Student: A tyrosine sits on a loop near the start of our target, a cohesin domain-containing protein from uncultured Acetatifactor sp. How does the minibinder meet it?

Target: INMNGIYDVYDYAYTMFHLDDGTTMTGKPEGSIALVPESESVKAGETFTMTVLAKDALNVNAFGKVIDYNPAKLEFVSIEGNDSVKQMENLTVNKVYSDGTAYVNLAFANRGNKKLYNGSDELAVITMKALVDVRPAEEMECEGVLLIGPGFDTV

Starting binder: SKEELIKEFVKKLKKLIQEFDDRQDELSKGVGPEEAEEFLKKRKKARREFKAKVNKLIAKYKNKINN

Predicted starting complex, target first:
């Protein structure tokens, strides 16, 4: 659990390892994963997508990010993993707090002894709704998605 | 099957996380400077209880998977 009391993808990776510890796979994670908004600007009332995009990723056992957003401006709708990560569990949750803050806790982690992800693929699609006119990249941090390897190394 | 047990585990884990998030949100209501020390104590207790629930869930499903 991080400093804000959030059970994040690192916690999920550790949990899944302890649930099924039959693998001794090794390798450091490499590459990057980022969020790519479908549009630079979105009008109030419209839904839009953010693509979770991998670039030259290697040895990924889990990936995720706690993505803060302003719930007065945006609403979380859904997240779906694409074919590239269908072996992983989608552990993503959304929380809107009474103090006017919110997050999407993006989290995908391997189920036990599955192969590590390697590649450059569209991994998942997050759907949001604009409640006011927004520029998505100004409202959500699109970089810094954590990649977790089989030994809990991160990039 | 193992796959089914893992899916059950994930579903129950997500429920525990949602309950913990809701608990933390409830504890934070109406907290000002005069309530800060008591709030921090309650939050620490809630975190400890949540960790215990997660550990019990892991142990239960690890046992089911291996037996």
């Amino acid at each position: 659990i991080n400093m804000n009391g959030i059970y994040d993808v690192y916690d999920y990776a550790y949990t899944m390892f302890h649930l099924d510890d039959g693998t001794t796979m090794t390798g450091k994670p490499e590459g990057s994963i980022a969020l790519v908004p479908e549009s630079e600007s979105v009008k109030a009332g419209e839904t839009f997508t953010m693509t979770v995009l991998a670039k030259d990723a290697l040895n990924v056992n889990a990936f995720g990010k706690v993505i803060d957003y302003n719930p007065a401006k945006l609403e979380f709708v859904s997240i779906e993993g694409n074919d590239s990560v269908k072996q992983m569990e989608n552990l993503t949750v959304n929380k809107v707090y009474s103090d006017g803050t919110a997050y999407v806790n993006l989290a995908f982690a391997n189920r036990g002894n599955k192969k590590l992800y390697n590649g450059s693929d569209e991994l998942a699609v997050i759907t949001m709704k604009a409640l006011v006119d927004v520029r998505p990249a100004e409202e959500m941090e699109c970089e810094g998605v954590l990649l977790i390897g089989p030994g809990f190394d991160t990039v | 099957s193992k796959e089914e047990l893992i899916k059950e585990f994930v579903k129950k884990l997500k429920k525990l996380i949602q309950e913990f998030d809701d608990r933390q949100d409830e504890l934070s209501k109406g907290v000002g400077p005069e309530e800060a020390e008591e709030f921090l104590k309650k939050r620490k207790k809630a975190r400890r209880e949540f960790k215990a629930k997660v550990n019990k869930l892991i142990a239960k499903y690890k046992n089911k998977i291996n037996n």

Tutor: All structures and binding outcomes here are computed predictions, not laboratory measurements. That tyrosine, target Y7, touches I17 on the binder's first helix and F50 on its second. The first helix also runs along the target's helical residues Y12, T15 and L19, and its loop and strand from E89 to S98.

Student: The first trial is I17V/F20Y/E35D. What happens?

Tutor: It outperforms the start in silico and is carried forward. On the first helix, V17 keeps isoleucine's contacts with target Y7 and Y12. Y20 hydrogen bonds to the backbone of target G5, which phenylalanine, lacking a hydroxyl, only grazes. Position 35 makes no lasting contact. The new bond is a plausible contributor, but these mutations come together and share the credit.

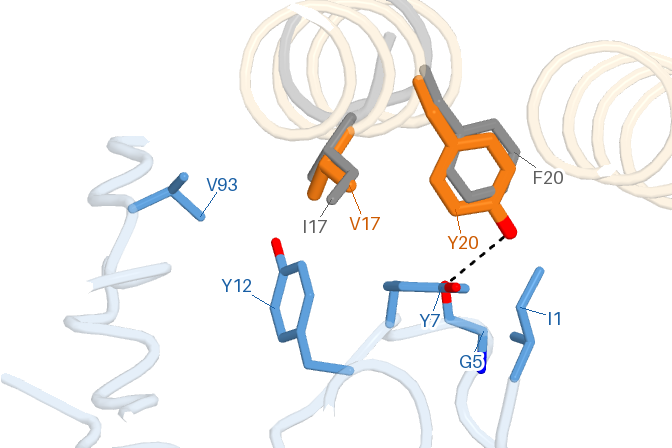
I17V and F20Y near target G5, Y7 and Y12, with old side chains in gray, new ones in orange and target residues in blue. Dashes in these pictures mark polar contacts in a single prediction; the text follows the consensus of the predictions, so the two can differ.

Student: What about F39Y, on the second helix?

Tutor: It is predicted to improve binding, so it stays. Neither ring steadily touches the target, and the contacts leave the gain unexplained.

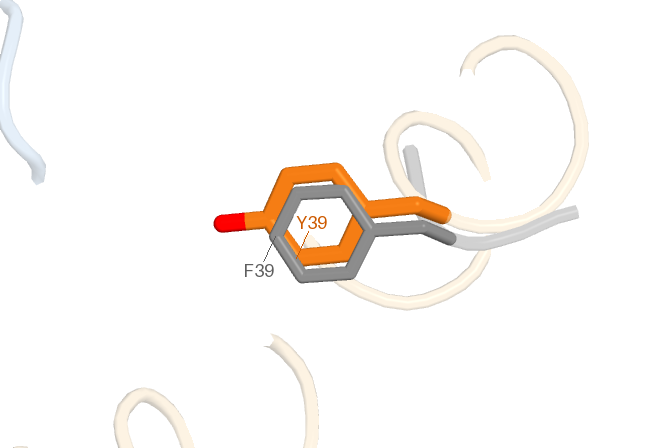
F39Y, with no target residue close enough to draw.

Student: And F50L, on the same helix?

Tutor: This outperforms the best design so far in silico and is kept. Phenylalanine rests against target I1 and Y7, leucine against Y7 alone. Binder R47 gains a salt bridge to target D11 and a hydrogen bond to the G5 backbone, while binder L13 reaches target T15. The smaller side chain may let its neighbors settle closer.

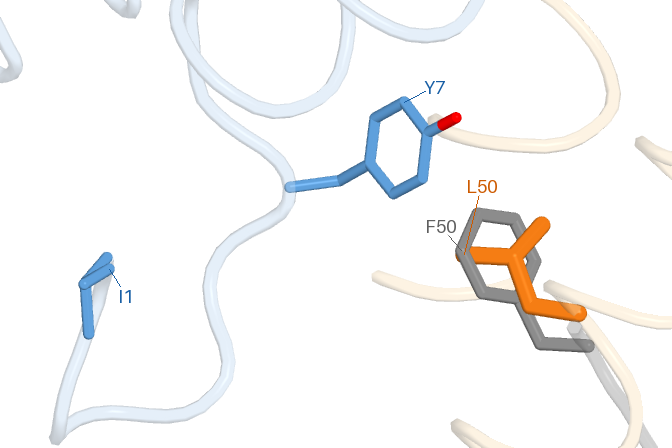
F50L beside target I1 and Y7.

Student: How does F9N/R43N/I58V fare?

Tutor: It underperforms badly in silico and is dropped. Binder F9 covers target T15, M16 and L19, whereas the small, polar asparagine only brushes L19. Position 43 loses target N4, and valine at 58 hardly reaches target T15 and H18. Lost packing is a likely cause, though no single mutation can be blamed.

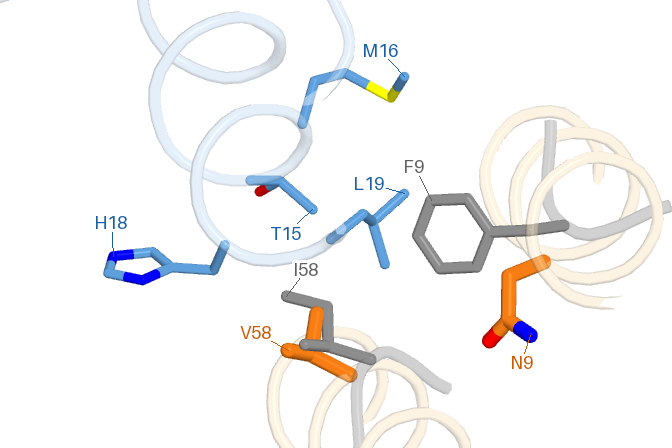
F9N and I58V facing target T15, M16, H18 and L19.

Student: What does D21F do on the binder's first helix?

Tutor: It is predicted to impair binding and is not kept. Aspartate lies against target K95 and hydrogen bonds to Y103. Phenylalanine spreads over target I6, V93, K95 and Y103 but cannot make that bond. Broader contact apparently does not replace the polar pairing.

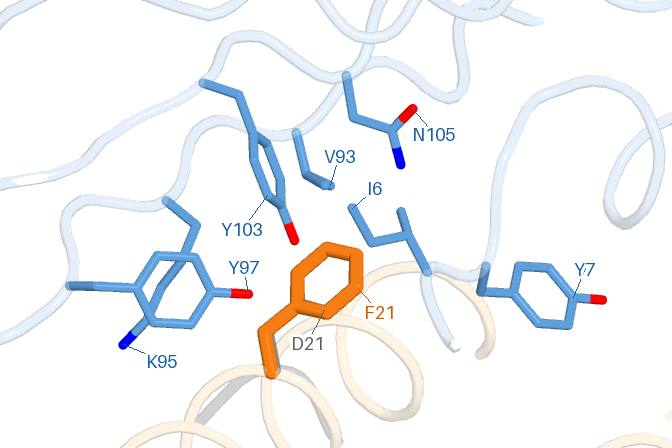
D21F among target I6, V93, K95 and Y103.

Student: And D21F/L40K together?

Tutor: The pair underperforms by a wide margin in silico. F21 again gives up the bond to target Y103, and binder R47 loses its links to target G5 and D11. Position 40 has no steady target contact before or after, so its part is unclear.

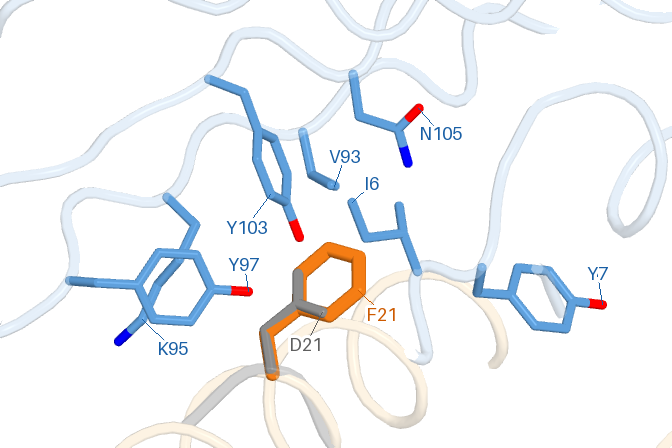
D21F with target Y7, V93, K95 and Y103.

Student: What about K2M/D21F?

Tutor: Predicted binding is about unchanged, and neither mutation is adopted. F21 sits much as it does alone. Methionine at 2 removes a positive charge near target K114 and just grazes R111. Since D21F alone does worse, K2M seems to compensate, perhaps by easing repulsion.

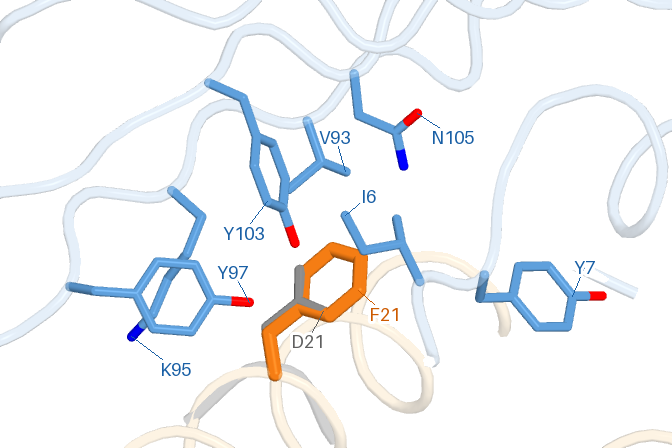
D21F near target I6, K95, Y97 and Y103.

Student: Next is Q24Y, late in the first helix.

Tutor: It comes out level in silico, so glutamine stays. Both residues hydrogen bond to the backbone of target N4, and the ring finds no new partner. Binder R47 trades its links to target G5 and D11 for contact with I1, without an evident net cost.

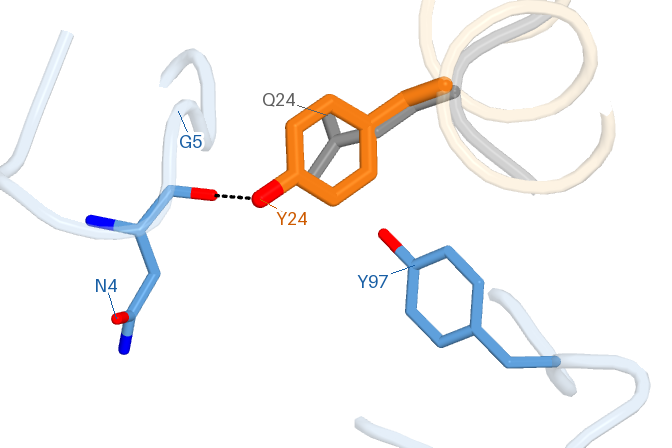
Q24Y beside target N4, G5 and Y97.

Student: Y20F/Y39F/L50F restores the starting phenylalanines. What follows?

Tutor: It is predicted to impair binding severely and is rejected. Position 20 loses its bond to target G5, although binder Q24 picks one up. F50 returns to target I1, and the contacts that binder L13 and R47 gained with leucine disappear. This supports the earlier mutations as a group.

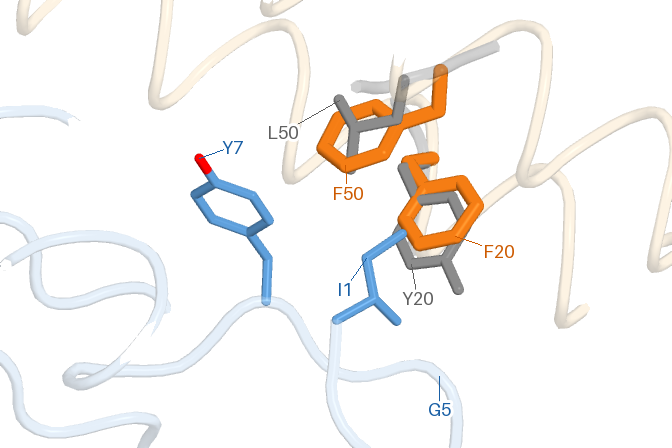
Y20F and L50F near target I1, G5 and Y7.

Student: What does F9A do alone?

Tutor: It underperforms in silico, so F9 remains. Alanine keeps target L19 but loses T15 and M16. Further along the helix, binder V10 and K14 stop packing against target L91 and V93, respectively. The large ring may help seat this whole stretch.

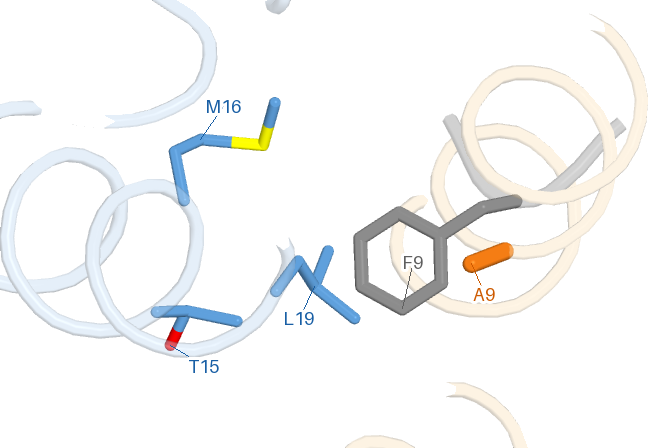
F9A opposite target T15, M16 and L19.

Student: And L40K by itself?

Tutor: This mutation is predicted to impair binding and is left out. Neither residue at this second-helix position holds a target contact, yet the binder shifts on the target. Leucine might support the binder's own fold, though the contacts cannot establish that.

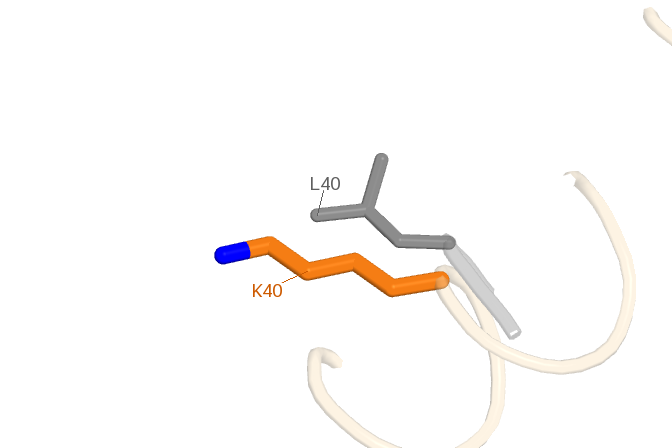
L40K, with no target residue near enough to show.

Student: How about L13F/N66K?

Tutor: It underperforms heavily in silico. Binder L13 fits against target Y12 and T15, and phenylalanine adds Y7 and L91. However, binder K14 loses its bond to the target's N90 backbone, and binder V10 and V17 each lose some packing, which suggests crowding. Position 66 also lets go of target D21, so either mutation could contribute.

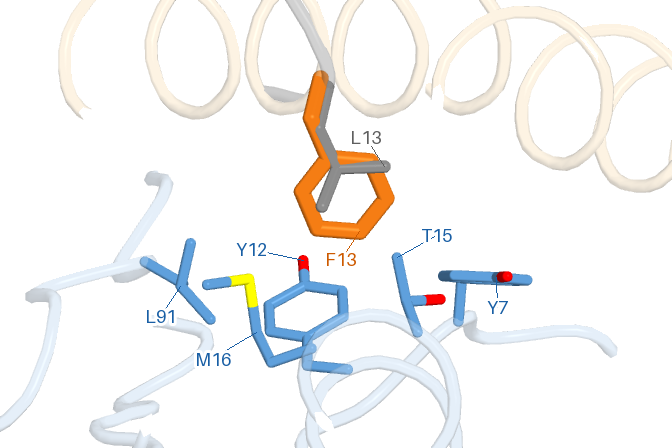
L13F among target Y7, Y12, T15 and L91.

Student: What comes of V10Y/K29Y/R43E?

Tutor: The set is predicted to impair binding greatly. Tyrosine at 10 retains valine's contacts with target M16, E89 and L91, adding R111 and a bond to the N110 backbone. Meanwhile binder F9 loses target M16, and binder K14 its bond to target N90. Position 43 leaves target N4, and loop position 29 only skims target S98 either way. Bulk at 10 or the reversed charge at 43 could be responsible.

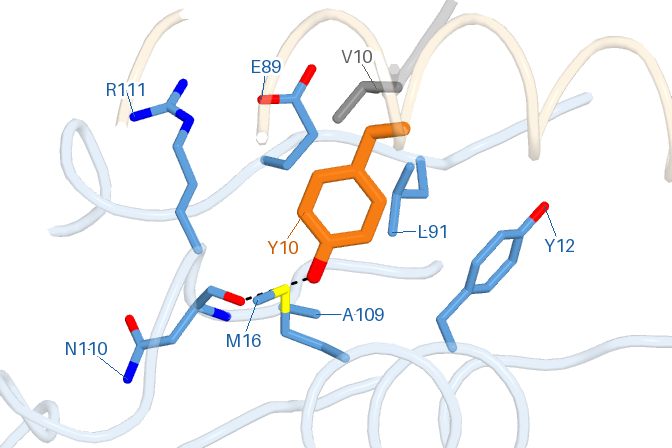
V10Y near target M16, E89, L91, N110 and R111.

Student: And E3L/R43G/V54A?

Tutor: That trial underperforms in silico, leaving the best design so far unchanged. Each mutation gives something up: position 3 its salt bridge to target R111, position 43 its contact with target N4, and position 54 its packing against target T15. Glycine may also loosen the second helix, but the effects cannot be separated.

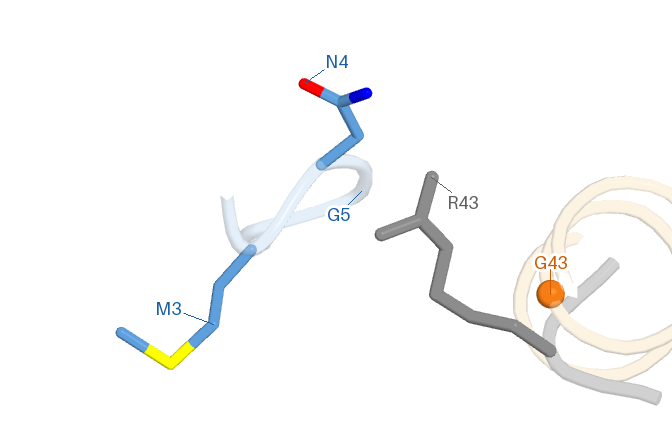
R43G beside target M3, N4 and G5.

Student: What happens with K2M/K51E?

Tutor: The pair is predicted to improve binding, and both are carried forward. M2 again removes the like charge near target K114, while position 51 has no steady contact in either form. The gain comes despite binder E3 losing its salt bridge to target R111. Reduced repulsion would agree with the K2M/D21F trial, although K51E may contribute too.

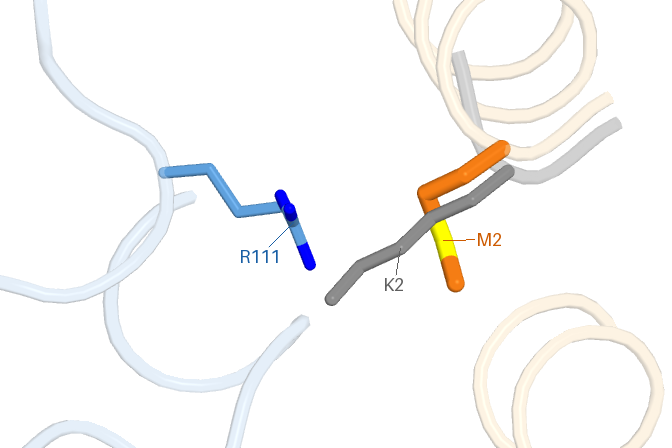
K2M next to target R111.

Student: How does L13F/D21Q compare with that design?

Tutor: It underperforms sharply in silico and is discarded. F13 again extends to target Y7 and L91, and binder K14 again loses its bond to target N90. Glutamine at 21 stays against target K95 but lacks the negative charge and the bond to Y103. The repeated pattern casts suspicion on F13, though neither trial isolates it.

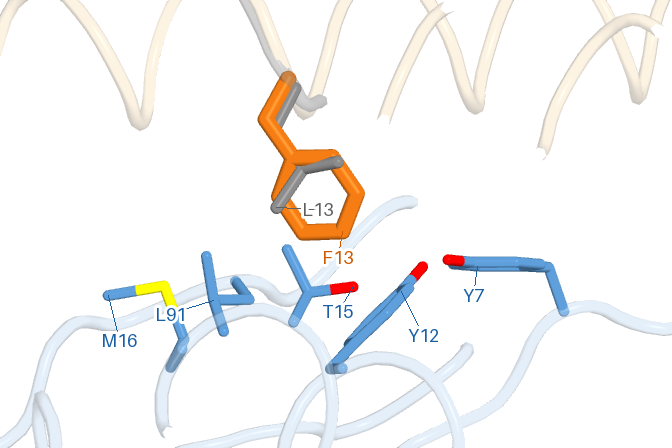
L13F surrounded by target Y7, Y12, T15, M16 and L91.

Student: What about Y20T?

Tutor: Threonine is predicted to impair binding, so tyrosine stays. Binder Y20 lies against target G5 and bonds to its backbone, while T20 makes no lasting contact. Both carry a hydroxyl, so reach is probably what matters.

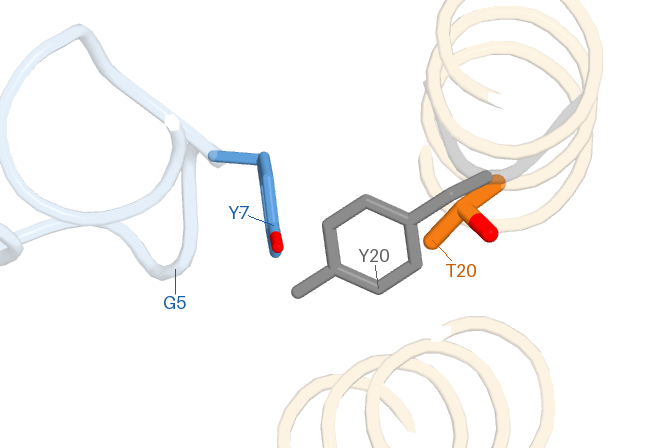
Y20T near target G5 and Y7.

Student: And I58E?

Tutor: It makes little difference in silico and is not adopted. Isoleucine packs against target T15 and H18, which glutamate only brushes. This second-helix position seems to tolerate looser contact.

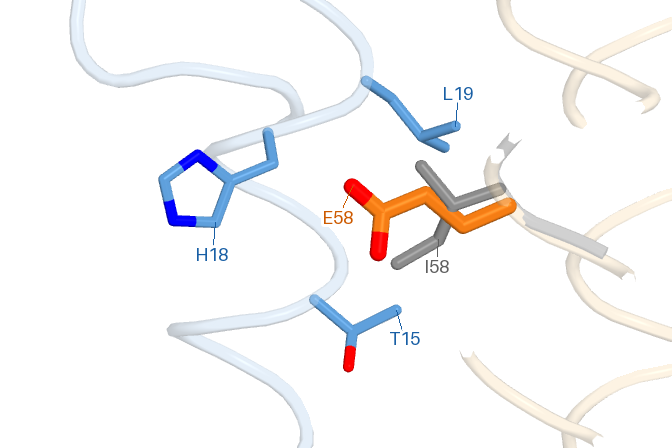
I58E facing target T15, H18 and L19.

Student: Which design is best overall?

Tutor: The one carrying K2M/I17V/F20Y/E35D/F39Y/F50L/K51E. It far outperforms the start in silico, and its interface is predicted with confidence.

Final binder: SMEELIKEFVKKLKKLVQEYDDRQDELSKGVGPEDAEEYLKKRKKARRELEAKVNKLIAKYKNKINN

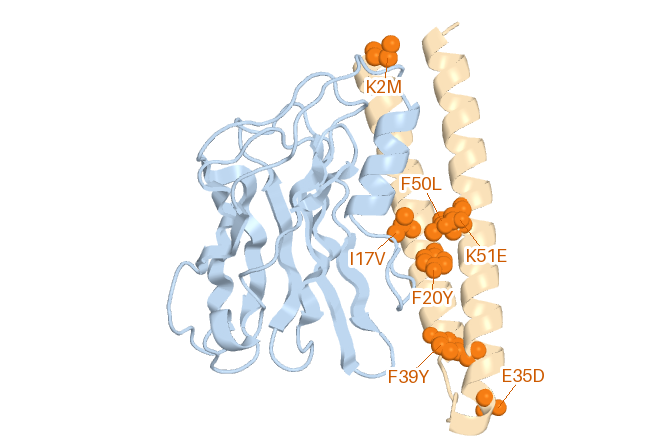
The whole final complex, with the target in pale blue, the binder in pale orange and side chains that differ from the start as orange spheres.

Student: So what does this target want from a binder?

Tutor: The predictions favor a first helix with a fitted hydrophobic face: a large ring at 9 over target T15, M16 and L19, and modest aliphatic side chains at 10, 13 and 17. They also favor tyrosine at 20 to reach the target's G5 backbone, and aspartate at 21 to bond with target Y103. Binder K14 bonds to the target backbone at N90 and T92, and binder D22 and D25 pair with target K95, though no trial varies those three.

On the second helix, the favored design places leucine at 50 against target Y7, with arginines at 43 and 47 reaching target N4 and D11. Tyrosine at 39 and leucine at 40 are preferred without steady target contact, while 58 looks more forgiving.

The predictions argue against shrinking 9 or 20 and against phenylalanine at 21. Less certainly, they discourage aromatic bulk at 10 or 13 and a positive charge near target K114. Extra contact seems a poor trade here when it displaces existing hydrogen bonds.